Biochemist: One aspartate stands at the edge of a mostly hydrophobic patch on this DNA uptake protein from Cyanobacteriota, facing a 63-residue minibinder. Here are the two chains.

Target: MVLSRWFASANKINIHTNALASKIKQDPYYRFQSDLEIEIGAQLGIKIDVNIASVDDWLRLPGISITQARSLVEIINSGINFLCLEDLAAALGVSVLKIQSWQPILYFAYYADDSFHAPAKVNPNNATLNQLIKIPNLSQDIAQQILIDRESNGKYRHIADLQKRLNLTPDFAYHLMNYFQFSN

Starting binder: MDEDDEEIEELRRRFRRFRRSGDDEEREDFLEFLFKILRKTKGDPRFRDARRFALRLLFVLLQ

Modelled complex:
């Protein structure tokens, strides 16, 4: 009895946190509210690769504003990498101690300029449904509309073309700019 | 003066030049310099502090 319960409690996720873990797992845009929630996210296998992170990925971290998230993404899109937590703290103008609780869900991939392992932005003209639904805030309905529209009305030339054809708000089109490329 | 300190002083000089002028051309010149330094010093422990100072300045200039 005692030994079997001891093994059960040592396995993976504490049963007492199952409701919270289920909530975090269900919502790919869940905004972490505490160090405990970050630890749970890490145990679920959630990782934010800081060198390809989206605005919405950054916004999952407590204390990040949308203005800060956009600036971090713009740095990454310019080809500049964060190599460690200290780089990120320096950019944000804070001590490492203020953000060290983020470490369990952060991933610092080092990509050479010609690395085949560097993830690219998604091209909506050839993306699969599975690739599209991984984009934060892109619903399955909008992903399916992209697939249908590109087959019926031809390839998208740029984000403004996609925005018009799908009747998206300017704010949502701006969001998608972080995840889409249109080059062949 | 070591290479890190020399680069930090160059960053300070260029930041002061940008601050004095305030125009868009000087802003773009400074941004180009920041990108150049960040690419040049990537992964080089000799330039750790200069790199982090450049990251801070870049973040501030971008918003």
């Amino acid at each position: 009895m005692v030994l079997s319960r001891w093994f059960a409690s040592a396995n993976k996720i504490n049963i007492h946190t199952n409701a919270l873990a289920s909530k975090i797992k269900q919502d790919p845009y869940y905004r972490f509210q505490s160090d405990l929630e970050i630890e749970i996210g890490a145990q679920l296998g959630i990782k934010i690769d800081v060198n390809i992170a989206s605005v919405d990925d950054w916004l999952r971290l407590p204390g990040i504003s949308i203005t800060q998230a956009r600036s971090l993404v713009e740095i990454i899109n310019s080809g500049i990498n964060f190599l460690c937590l200290e780089d990120l703290a320096a950019a944000l103008g804070v001590s490492v101690l203020k953000i060290q609780s983020w470490q369990p869900i952060l991933y610092f991939a080092y990509y050479a300029d010609d690395s085949f392992h560097a993830p690219a932005k998604v091209n909506p003209n050839n993306a699969t449904l599975n690739q599209l639904i991984k984009i934060p805030n892109l619903s399955q309905d909008i992903a399916q509309q992209i697939l249908i529209d590109r087959e019926s009305n031809g390839k998208y030339r740029h984000i403004a073309d996609l925005q018009k054809r799908l009747n998206l708000t300017p704010d949502f089109a701006y969001h998608l700019m972080n995840y889409f490329q249109f080059s062949n | 003066m070591d290479e890190d300190d020399e680069e930090i002083e160059e960053l300070r000089r260029r930041f002061r030049r940008f601050r004095r002028s305030g125009d868009d051309e000087e802003r773009e010149d400074f941004l180009e310099f920041l990108f150049k330094i960040l690419r040049k010093t990537k992964g080089d422990p000799r330039f750790r502090d200069a790199r982090r100072f450049a990251l801070r300045l870049l973040f501030v200039l971008l918003q």

Structural biologist: That is the target's D87. The binder lays helix 3 across the patch, with helix 2 alongside near target I80. Every structure and binding change here is a computer's prediction, not an observation.

Biochemist: What's the verdict on R51G in the binder?

Structural biologist: Much weaker predicted binding, with no reliable pose. In helix 3, R51 forms a salt bridge with target D87, hydrogen-bonds to the N81 backbone and touches L83. Glycine offers none of that and may loosen the helix.

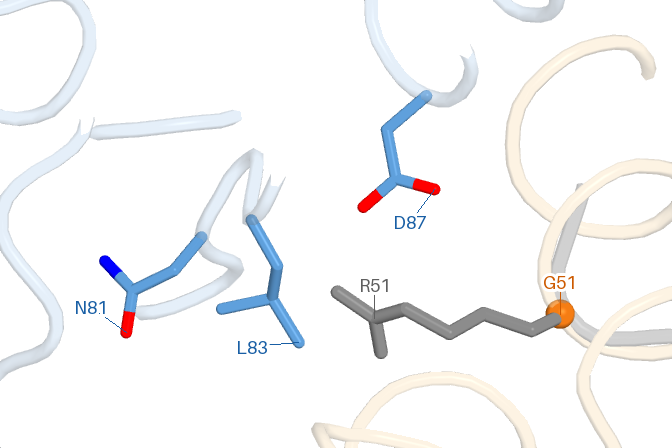
R51G overlaid on the earlier pose near target N81, L83 and D87, with the old side chain gray, the new orange and the target's residues blue. Here and below, any dashes link polar atoms that lie close in one sampled model; the description keeps to bonds found in a majority of the models.

Biochemist: Does R56M do anything to binding?

Structural biologist: Yes, it sharply weakens it in the model, leaving the pose uncertain. R56, also in helix 3, lies against target A90 and G93 and hydrogen-bonds to the A91 backbone. Methionine's side chain cannot donate that bond, a plausible cause.

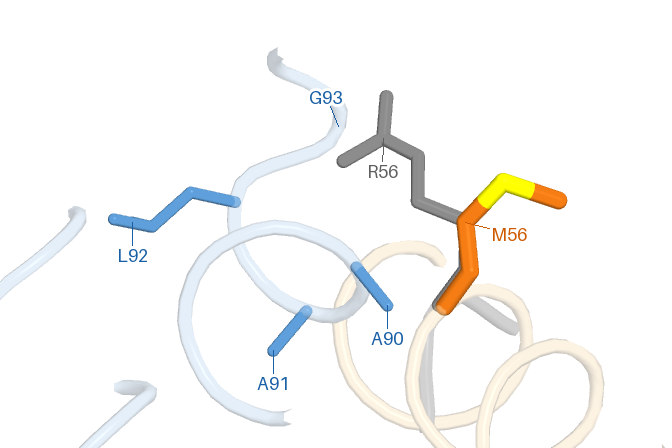
R56M near target A90, A91 and G93.

Biochemist: How does L55F+R56M compare with the working design?

Structural biologist: It is predicted to bind far worse, without a dependable pose. L55 rests against target D87 and A91 from helix 3, but R56M alone is already damaging, so this says little about the phenylalanine.

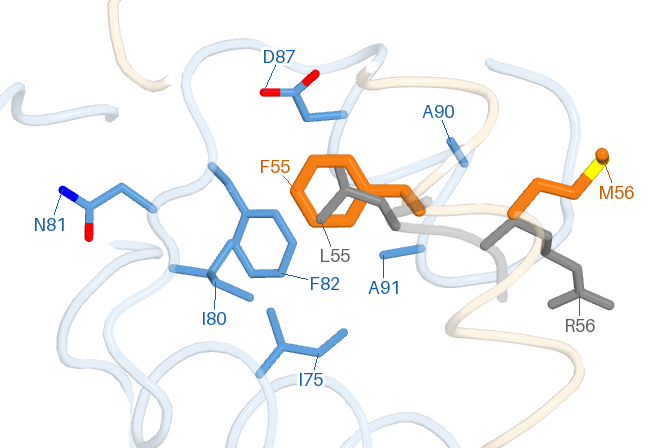
L55F+R56M near target F82, D87, A90 and A91.

Biochemist: Does R52Y enhance binding?

Structural biologist: No, computed binding drops steeply and the placement is unsure. R52 in helix 3 pairs with target D87 and touches E86 and A90. A neutral ring probably suits this acidic edge poorly.

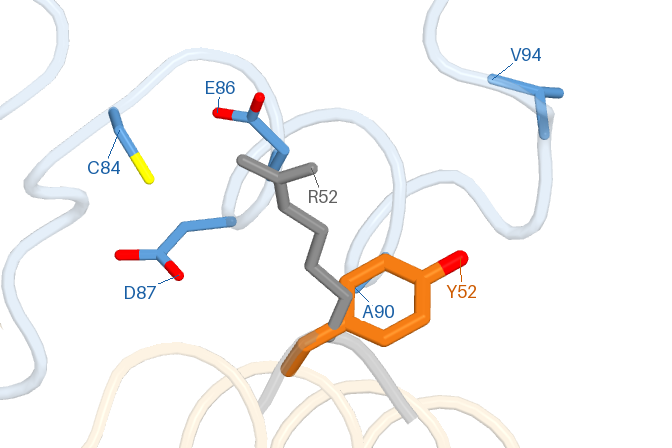
R52Y near target E86, D87 and A90.

Biochemist: Does R52M weaken or strengthen the grip?

Structural biologist: It greatly weakens the predicted grip, again with no trustworthy pose. Methionine is slender and flexible, so tyrosine's bulk is unlikely to be the whole problem. Both lack arginine's charged, hydrogen-bonding tip.

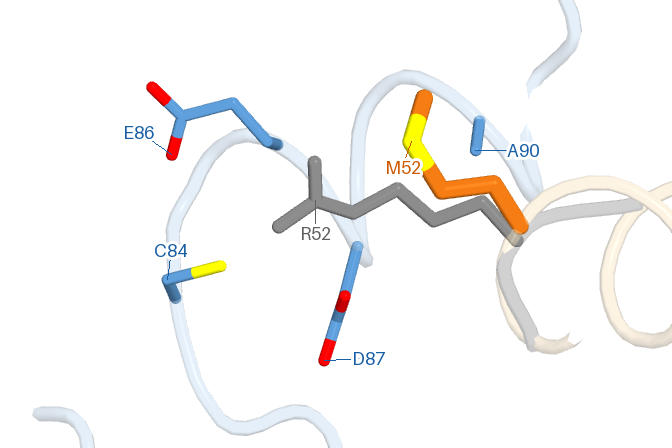
R52M overlaid on the earlier pose near target E86, D87 and A90.

Biochemist: Is K42A a gain, a loss or neutral?

Structural biologist: A predicted gain, and this mutant becomes the working design. From a loop, K42 hydrogen-bonds to target N81 and the Y111 backbone, touches Y110 and pairs with D113. Alanine only grazes Y110, so the contacts don't explain the improvement.

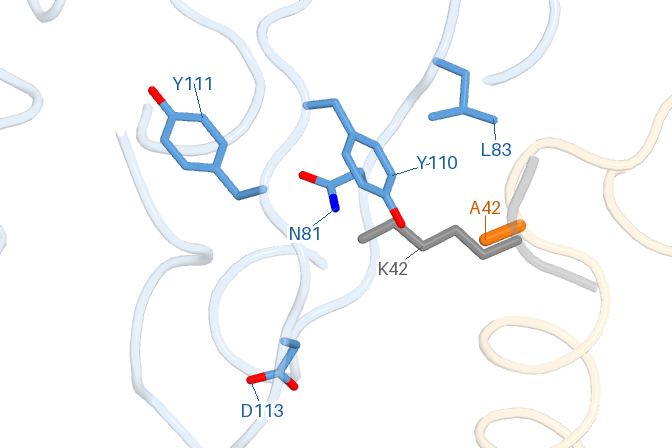
K42A near target N81, Y110, Y111 and D113.

Biochemist: What's the verdict on F59L+L62F?

Structural biologist: Far weaker modelled binding, and no settled pose. Late in helix 3, F59 nestles among target Q68, S71, L72, I75, A91 and L92, while L62 meets E74 and I75 and makes a backbone hydrogen bond to S71. Either change could spoil that fit.

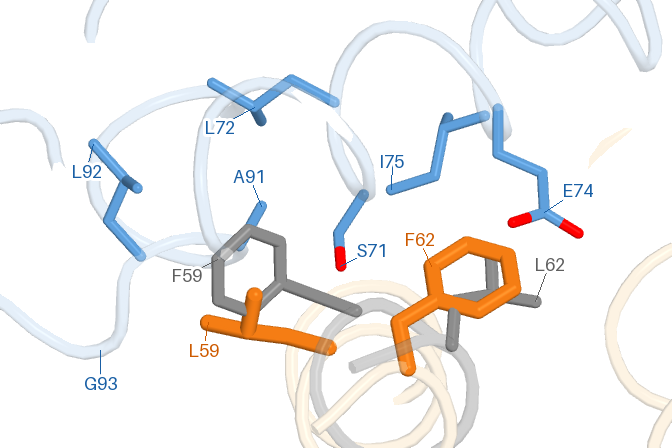
F59L+L62F overlaid on the earlier pose near target S71, L72, I75 and A91.

Biochemist: Does F35S+L55T change binding at all?

Structural biologist: Yes, it is expected to weaken it severely, and the binder can't be placed with confidence. F35 in helix 2 covers target S78 and I80, and L55 now reaches F82 besides D87 and A91. Small polar replacements probably leave hydrophobic surface uncovered, though neither is tested alone.

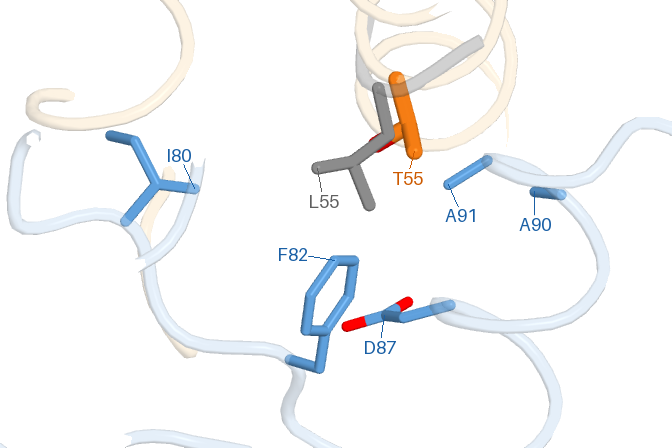
L55T overlaid on the earlier pose near target F82, D87 and A91.

Biochemist: How does L38W+A42M compare with the working design?

Structural biologist: Much worse by prediction, with the pose in doubt. L38 in helix 2 leans on target I80, and A42 just brushes Y110. Both side chains grow, so crowding is possible at either.

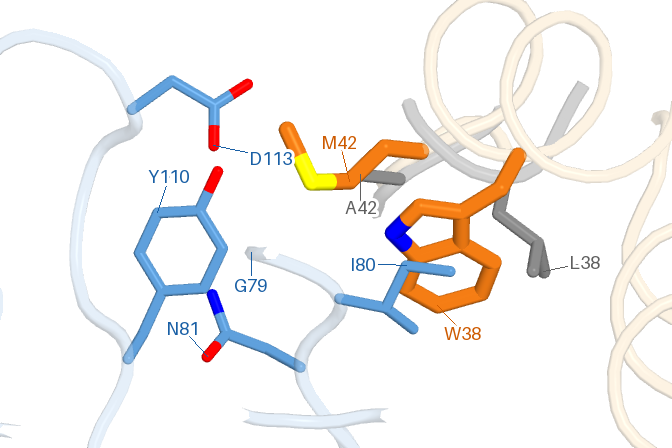
L38W+A42M near target I80, N81 and Y110.

Biochemist: Does R39K+L55F enhance binding?

Structural biologist: No, it reduces predicted binding. In helix 2, R39 hydrogen-bonds to the target's S78 backbone, whereas K39 touches I80 and pairs with D113. F55 adds target I80 and A90 to leucine's contacts. However, binder R52 loses its D87 salt bridge and R56 its contact with A90, so the new contacts may come at their neighbours' expense.

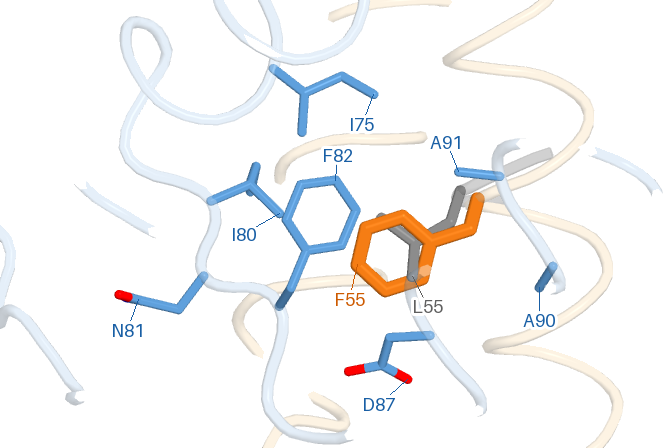
L55F near target I80, F82, D87, A90 and A91.

Biochemist: Does R52K+R56S loosen or tighten the grip?

Structural biologist: It loosens it greatly in the model, and no clear pose emerges. Lysine keeps the charge that R52 offers target D87, but serine is probably too short to replace R56's bond to the A91 backbone. We can't tell whether lysine alone would do.

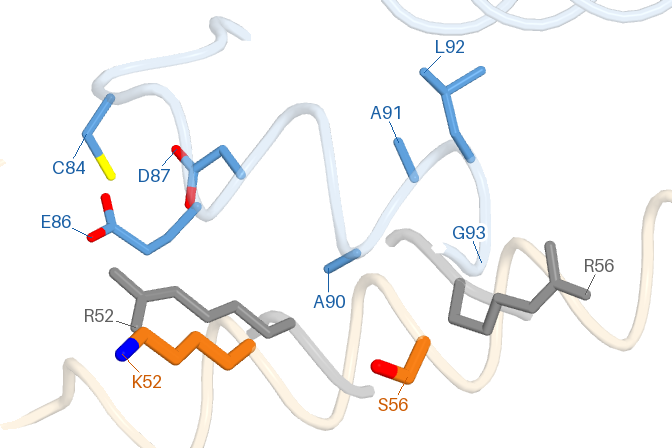
R52K+R56S near target D87, A90, A91 and G93.

Biochemist: Gain, loss or neutral for L58M+L62G?

Structural biologist: A large predicted loss, with unreliable placement. Both helix 3 leucines touch target I75. Glycine removes the side chain that also meets E74, a likely cost, though methionine may contribute.

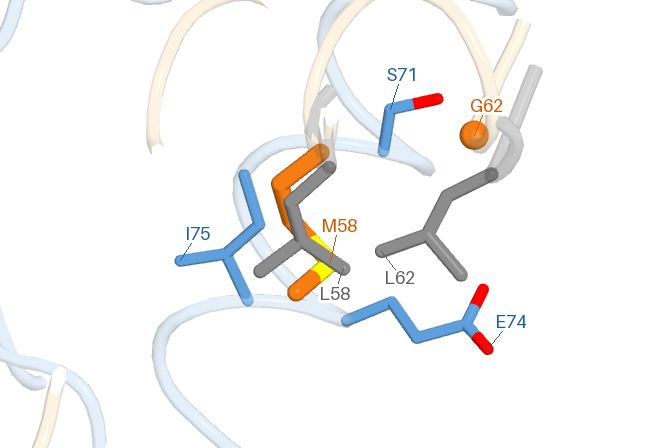
L58M+L62G overlaid on the earlier pose near target S71, E74 and I75.

Biochemist: What's the verdict on L38M?

Structural biologist: Much weaker computed binding. Methionine touches target I80 just as leucine does, so the contacts give no explanation. Leucine's branched shape may simply fit better.

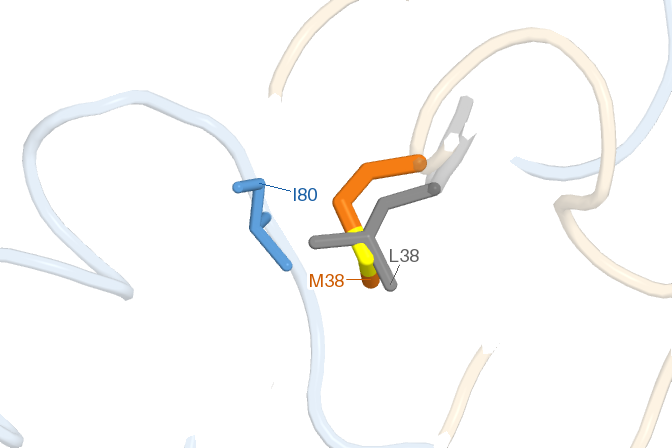
L38M beside target I80.

Biochemist: Does R51V do anything to binding?

Structural biologist: Yes, the model has it far weaker, with no convincing pose. Like glycine, valine can neither pair with target D87 nor reach the N81 backbone, and it is a poor helix former too.

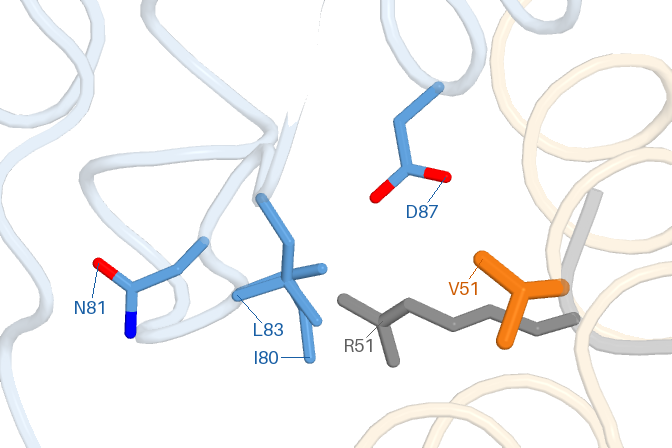
R51V overlaid on the earlier pose near target N81, L83 and D87.

Biochemist: How does F35K+L62Y compare with the working design?

Structural biologist: It is predicted to bind better, and both mutations carry forward with A42. K35 keeps contact with target I80 but leaves S78, and binder R39 now touches I80 too. Y62 lies against target S71, E74 and I75, without leucine's backbone bond to S71. The ring may cover that surface better, but credit can't be divided.

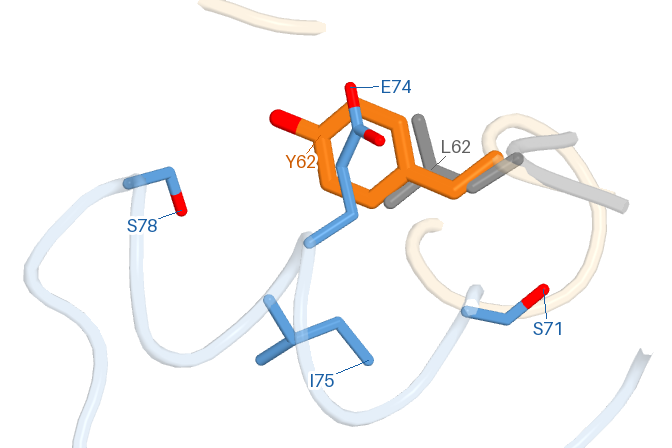
L62Y near target S71, E74 and I75.

Biochemist: Does F59M+Y62F enhance binding?

Structural biologist: Yes, predicted binding improves, and this becomes the working design. M59 keeps phenylalanine's target neighbours except L92. F62 keeps tyrosine's and regains the backbone bond to S71. Binder K35 now touches target S78 and bonds to its backbone, and binder R48 pairs with E86. Meanwhile R39 lets go of target S78 and I80, and R51 of N81.

Since F62 is accommodated here, the trouble with F59L+L62F may lie with the leucine, though the backgrounds differ.

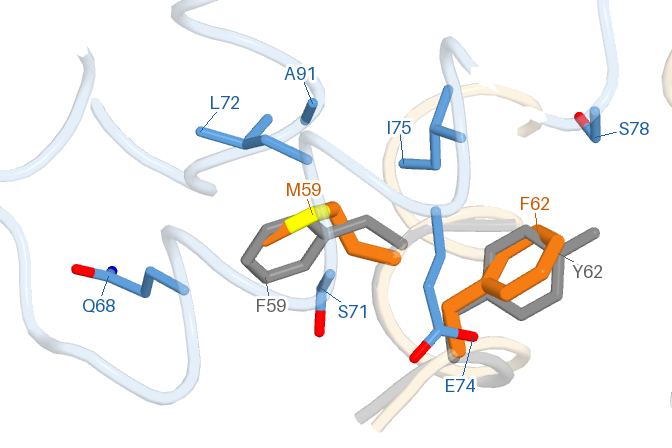
F59M+Y62F near target Q68, S71, L72, E74, I75 and A91.

Biochemist: Which design is best overall?

Structural biologist: That last mutant, F35K+K42A+F59M+L62F relative to the start. It has a confidently modelled interface and is predicted to bind far better than the starting binder.

Final binder: MDEDDEEIEELRRRFRRFRRSGDDEEREDFLEFLKKILRKTAGDPRFRDARRFALRLLMVLFQ

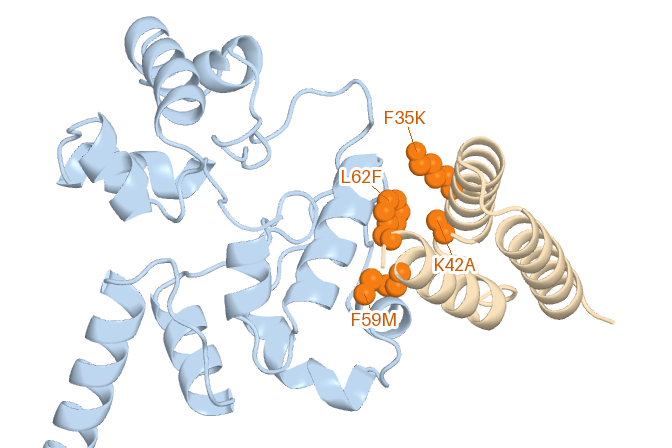
The final complex, with the target pale blue, the binder pale orange and the side chains that differ from the start as orange spheres.

Biochemist: So what does this target want from a binder?

Structural biologist: The predictions favor a hydrophobic face on helix 3, bordered by arginines. Binder L55 covers target F82 and A91, L58 meets I75 and I80, M59 fits by L72, and an aromatic ring at 62 spans S71, E74 and I75. R51 and R48 answer the target's acidic D87 and E86, while R56 bonds to the A91 backbone. R52 looks worth keeping too, although it finally touches only A90, so its salt bridge may not be the whole story.

On helix 2, they favor leucine at 38 against target I80 and accept lysine at 35, with alanine preferred to lysine at loop position 42. They argue against neutral replacements at 51, 52 and 56, and against methionine at 38. Less certainly, since these come in pairs, avoid threonine or phenylalanine at 55, leucine at 59 and glycine at 62.